User: The target is a cyclophilin-like domain-containing protein from Bacillota.

Target sequence: MRLQYRLPIQMPRALASLLQESDIVYTARDYGGFEKVGSLGHTLPAEDSRIAAEPGDVMLYQGGQIVIFYGSNTWSYTRLGRIEGYSSAELAALLGTGDMQVRLSLQED

Starting binder: GKKVKKKLVVKLYVIKMTEEEFLKSFENFMRSKGISEKRIKRIVRKARPYVREALKTGDYSILYRNVPKISGIEMVPGPRLVIEVIEL

Predicted complex (target, then binder):
């Protein structure tokens, strides 16, 4: 009924373009006791800076790897976003074991 | 088949956008909905300070609170990144 304007400010355009064409599935491995990392299968433009990543952060590493944090690390990343609605303990319980597959997709409200 | 172990929704960080790029996108939206040029100009003039502050700070709550009062248009977030963890 009321008009809704969807804010145009979103993820990096290159990633959005990929996901608009299809979902991306990749294999992620556990690393260092603080992150789940895997190759996106694509190279994206990166704006790396030194970032103190925290549980829930989702980062791009070296333009080609997606990093999902369940712990902390300070390194060179491009920020993509942050998982909402989960505690550090919940994320560690969910993500802190073995290899898994990850599916990235877009959701519109 | 594979089962989704958990569905995680990601709040995205703002990518760079100028004040003028934002307002142009909003103008085009309003125009596409048949809002008159006169009303569009008025809304843009009143919204600009809130857009400027939101882009400066990266906190878009000021838009959600104020732009609907100016325009009658609700502000909603853009598409979200969804991460699904899949059991093997």
């Amino acid at each position: 009924m009321r008009l809704q304007y969807r804010l145009p400010i979103q993820m990096p355009r290159a990633l959005a373009s990929l996901l608009q064409e299809s979902d991306i599935v990749y294999t992620a491995r556990d690393y260092g006791g603080f992150e789940k990392v895997g190759s996106l299968g694509h190279t994206l433009p990166a704006e790396d800076s030194r970032i103190a990543a925290e549980p829930g952060d989702v980062m791009l590493y070296q333009g080609g790897q997606i990093v999902i944090f369940y712990g902390s690390n300070t390194w060179s990343y491009t920020r993509l976003g942050r998982i909402e609605g989960y505690s550090s303990a919940e994320l560690a319980a969910l993500l802190g074991t073995g290899d898994m597959q990850v599916r990235l997709s877009l959701q519109e409200d | 088949g594979k089962k989704v172990k958990k569905k995680l929704v990601v709040k995205l960080y703002v990518i760079k956008m100028t004040e003028e790029e934002f307002l142009k996108s909003f103008e085009n939206f309003m125009r596409s909905k048949g809002i008159s040029e006169k009303r569009i100009k008025r809304i843009v003039r009143k919204a600009r300070p809130y857009v400027r502050e939101a882009l400066k700070t990266g906190d878009y709550s000021i838009l959600y609170r104020n732009v609907p009062k100016i325009s009658g248009i609700e502000m909603v977030p853009g598409p979200r990144l969804v991460i699904e963890v899949i059991e093997l």

Reply: None of these binders has been made or tested; all structures and binding effects are predictions.

User: What happens with binder mutations I to L at position 73 and E to R at position 74?

Reply: I73 touches the target's L3, Q4 and Y5, and E74 forms a salt bridge with its R2. The design is a poorer predicted binder. L73 reaches only L3, and R74 keeps the backbone hydrogen bonds but loses the bridge. Reduced packing or like charges could be responsible.

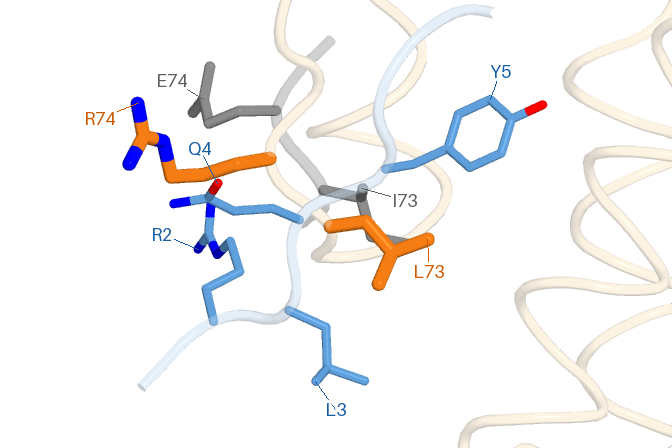
Positions 73 and 74 (old side chains gray, new L and R orange) beside target R2, L3, Q4 and Y5 (blue). Here and below, any dashes link polar atoms that lie close in one sampled model; a bond that most other predictions lack is treated as absent in the text.

User: And F to I at position 29, with V to T at position 82?

Reply: F29 rests against target Q4 and Y5, while V82 pairs its backbone with S105 and touches Q107. The pair is predicted to be strongly deleterious. T82 gains a hydrogen bond to Q107, but I29 loses Q4, so the missing ring may matter.

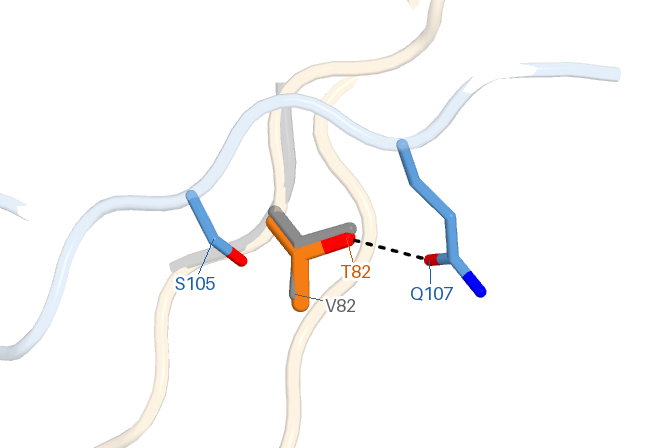
V to T at position 82, with target S105 and Q107.

User: K to Y at position 11, with F to V at position 22?

Reply: K11 contacts target R82 and E84; F22 lies against Y5 and L7. Predicted binding is poorer. Y11 preserves both contacts, whereas V22 only grazes Y5, suggesting that valine is too small there.

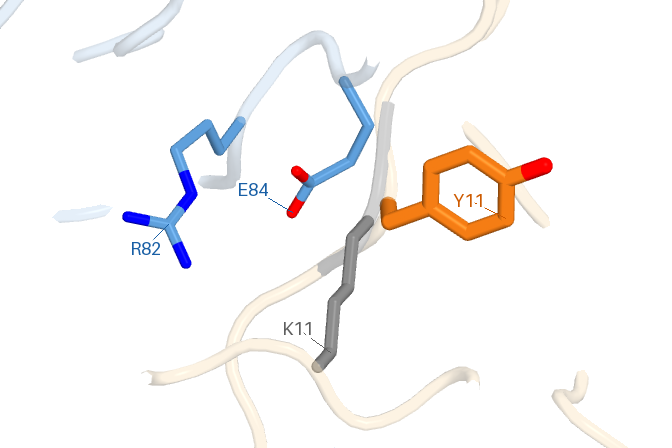
K to Y at position 11, with target R82 and E84.

User: What about F to V at position 22 with Y to W at position 64?

Reply: Both original rings touch target L7, and F22 also meets Y5. This is predicted to be deleterious. Both replacements hardly reach the target. Two setbacks with V22 point toward it, though neither isolates it.

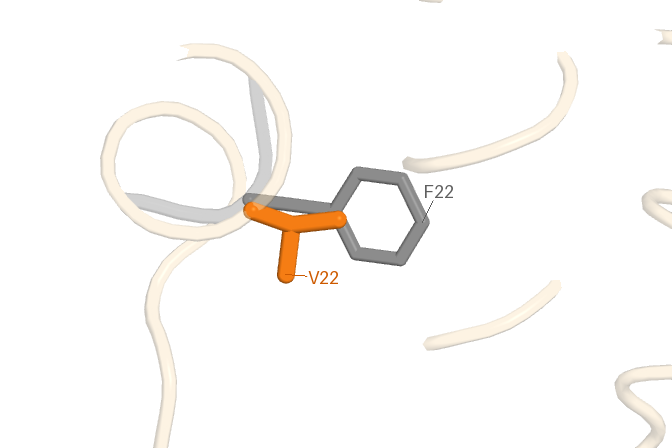
F to V at position 22, with the old binder overlaid on the new pose and no target residue near enough to show.

User: V to S at position 14, with E to Y at position 74?

Reply: V14 touches target I9; E74 bridges to R2 and pairs with the backbone of L3 and Y5. The result is a much poorer predicted binder. S14 gains a backbone bond to M11, but Y74 merely touches Q4. Losing both the charge pair and the strand pairing probably hurts.

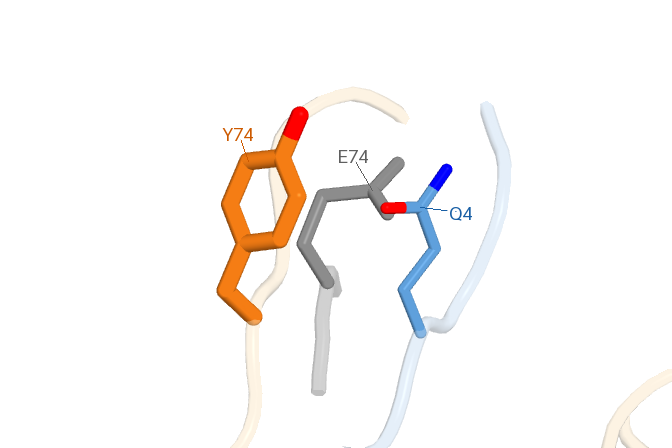
E to Y at position 74 near target Q4, with the old binder overlaid on the new pose.

User: L to P at position 12, with I to V at position 15?

Reply: In this binder loop, L12 touches target Q10 and M11, and I15 touches target Q10 and P12. The design is a better predicted binder and becomes the running best. The new proline meets I9, while V15 lies along P8, I9 and Q10 and bonds to P8's backbone. A stiffer loop with smaller side chains may fit this stretch more closely.

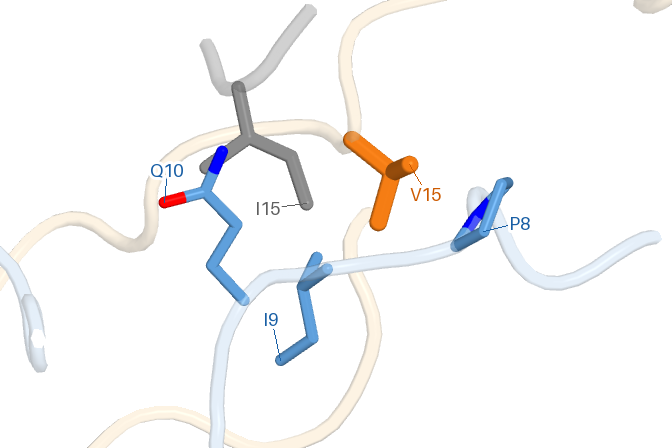
I to V at position 15 near target P8, I9 and Q10, with the old binder overlaid on the new pose.

User: K to R at position 33, with R to Y at position 80?

Reply: K33 touches target L3; R80 has a backbone bond to Q107 and a salt bridge to D109. The mutations are predicted to be neutral and are not kept. R33 still touches L3, and Y80 retains the backbone bond while resting against D109, so the bridge seems dispensable.

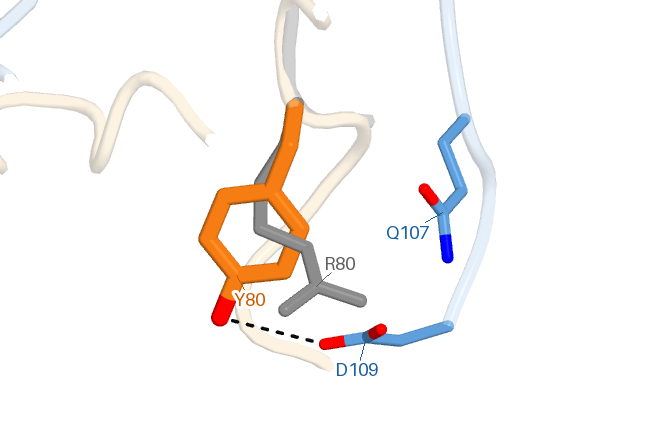
R to Y at position 80, with target Q107 and D109.

User: K to E at position 11, with V to I at position 14?

Reply: K11 bonds to target R82's backbone and bridges to E84; V14 now touches L7. The pair is predicted to be beneficial and joins the running best. E11 loses the bridge but keeps the backbone bond. I14 keeps L7 and adds a hydrogen bond from its backbone to Q10, a possible source of the gain.

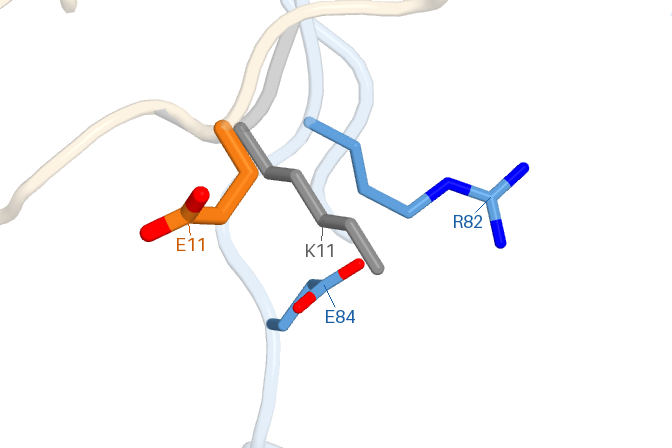
K to E at position 11, with target R82 and E84.

User: K to E at position 2, with R to K at position 80?

Reply: K2 hydrogen-bonds to target Q101, and R80 to Q107's backbone. The predicted effect is neutral, so the running best stays. K80 keeps its bond. E2 forms a salt bridge with target R103 while binder E84 loses its own, perhaps an even trade.

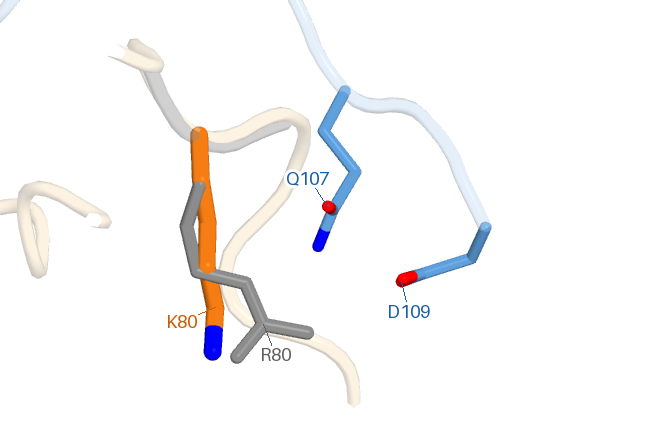
R to K at position 80, with target Q107 and D109.

User: E to Q at position 11, with I to P at position 14?

Reply: E11 contacts target R82 and E84; I14 contacts L7 and Q10. This gives a poorer predicted binder. Q11 keeps the same contacts, but P14 loses L7 and neighbouring V15 loses Q10, hinting that proline distorts the loop here.

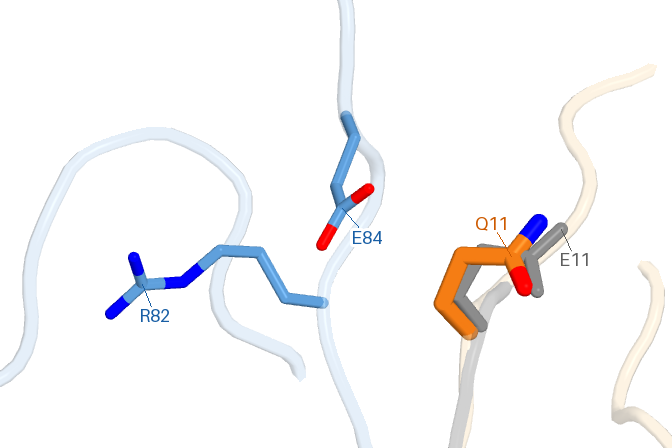
E to Q at position 11, with target R82 and E84.

User: Y to M at position 64, with P to E at position 77?

Reply: Y64 touches target L7, and P77 just brushes L7 and I9. The design is predicted to be neutral and is not adopted. M64 scarcely reaches L7, while E77's backbone bonds to D109. The ring at 64 appears nonessential.

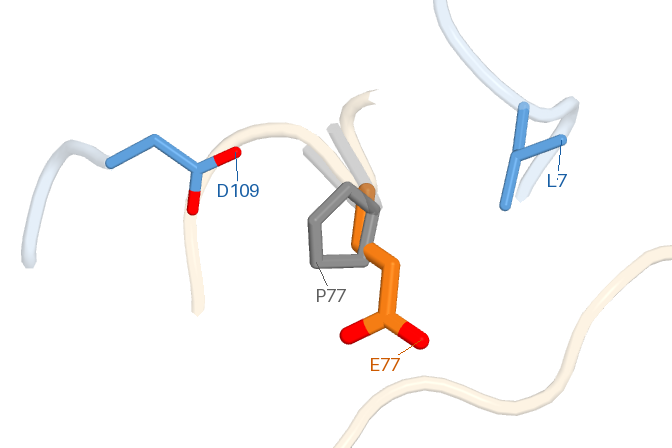
P to E at position 77, with target L7 and D109.

User: P to I at position 12, with I to L at position 73?

Reply: Binder P12 touches target I9, and I73 covers L3 through Y5. Together they are predicted to be strongly deleterious. The binder shifts: I12 moves to V58, R82 and I83, L73 again holds only L3, and binder L8 loses target I83 and Y86. Removing the proline may unsettle the fit, though L73 could share the blame.

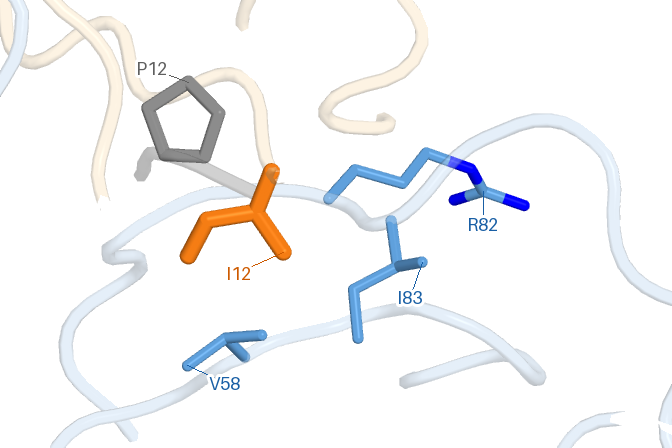
P to I at position 12 near target V58, R82 and I83, with the old binder overlaid on the new pose.

User: E to K at position 11, with Y to E at position 64?

Reply: E11 contacts target R82 and E84, and Y64 touches L7. This is a better predicted binder and the new running best. K11 restores the salt bridge to E84, binder K6 gains contact with Y86, and E64 has no lasting target contact. The bridge may help, but opposite charge swaps at 11 both occur in improved designs, so credit is uncertain.

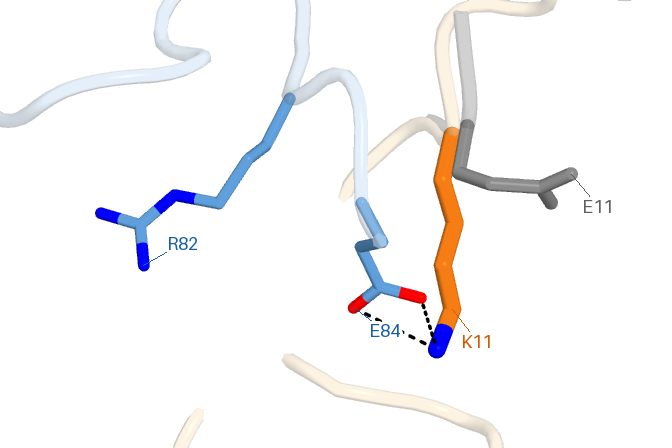
E to K at position 11, with target R82 and E84.

User: Y to D at position 13, with L to M at position 81?

Reply: Y13 bonds to target Q10, R79 and R82 and lies against G81; L81 nestles among M11, L15, L80 and L104. The predicted effect is deleterious. D13 bridges to R79 but loses G81 and R82, while M81 exchanges M11 and L15 for L19. One charge pair probably cannot replace that broader fit.

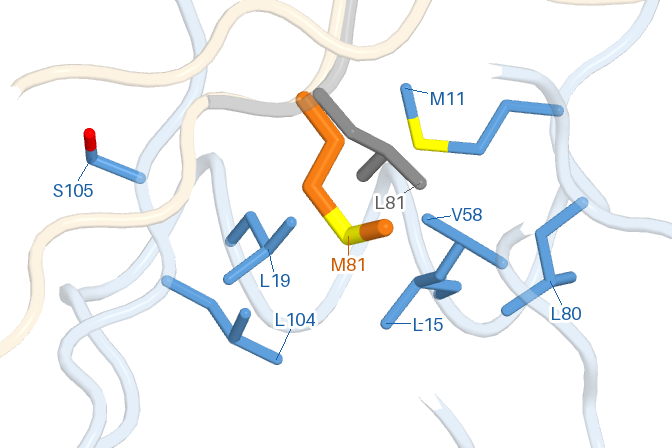
L to M at position 81, with target M11, L15, L19, V58, L80, L104 and S105.

User: F to L at position 29, with E to A at position 84?

Reply: F29 touches target Q4 and Y5; binder E84 holds R103 through a backbone bond and a salt bridge. Predicted binding is far poorer. L29 makes no stable contact, and A84 only skims S105 and Q107, suggesting that its strand slips.

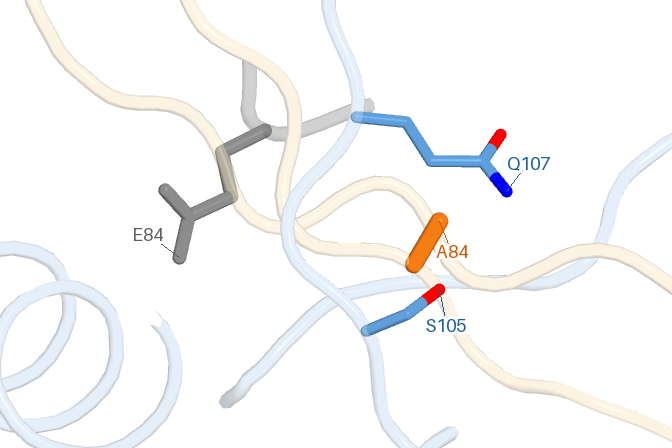
E to A at position 84 near target S105 and Q107, with the old binder overlaid on the new pose.

User: F to Q at position 29, with V to H at position 85?

Reply: F29 covers target Q4 and Y5, while V85 lightly touches L95, M100 and Q101. The pair is predicted to be strongly deleterious. No reliable binding arrangement emerges, so contacts cannot explain it. Every replacement of F29 accompanies a large predicted loss, though always alongside another mutation.

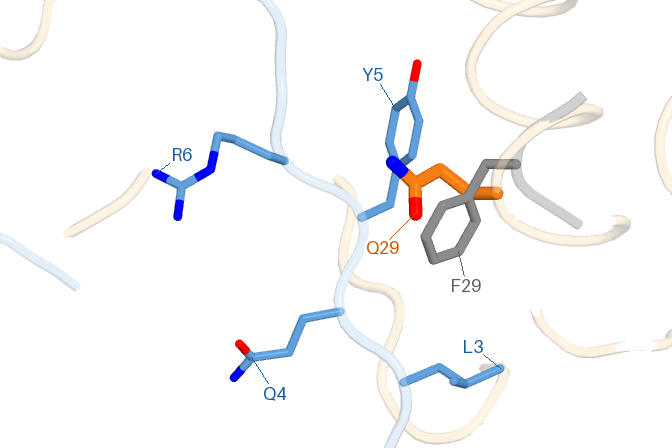
F to Q at position 29, overlaid on the earlier design's pose near target L3, Q4, Y5 and R6.

User: Which design is best overall, and what does this target want?

Reply: The running best carries P12, I14, V15 and E64, with K11 restored. It is a far better predicted binder than the start, with a confidently modelled interface.

Final binder: GKKVKKKLVVKPYIVKMTEEEFLKSFENFMRSKGISEKRIKRIVRKARPYVREALKTGDYSILERNVPKISGIEMVPGPRLVIEVIEL

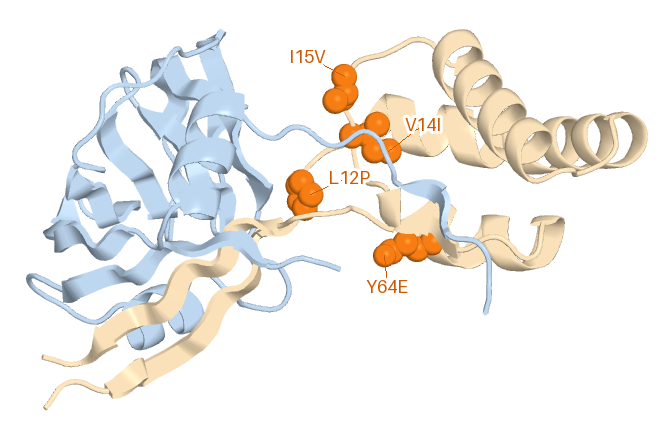
The final complex, with the target pale blue, the binder pale orange and side chains differing from the start as orange spheres.

The predictions favor backbone pairing at several target edges: binder 74 and 76 with L3 through L7, binder 80 through 86 with Q101 through Q107, and binder 11 with R82. Along the target's first residues, they favor phenylalanines at 22 and 29, isoleucine at 73, and glutamate at 74 facing R2.

Near target P8 through Q10, they favor proline at 12 and branched hydrophobic residues at 14 and 15, with Y13 spanning R79 through R82. Leucine at 81 suits the target's nonpolar patch, and glutamate at 84 complements R103. Positions 2, 33, 64, 77 and 80 appear more tolerant.

They disfavor shrinking the rings at 13, 22 or 29, moving the proline to 14, and replacing E74 or I73. Because the mutations come in pairs, each single-position preference remains an inference.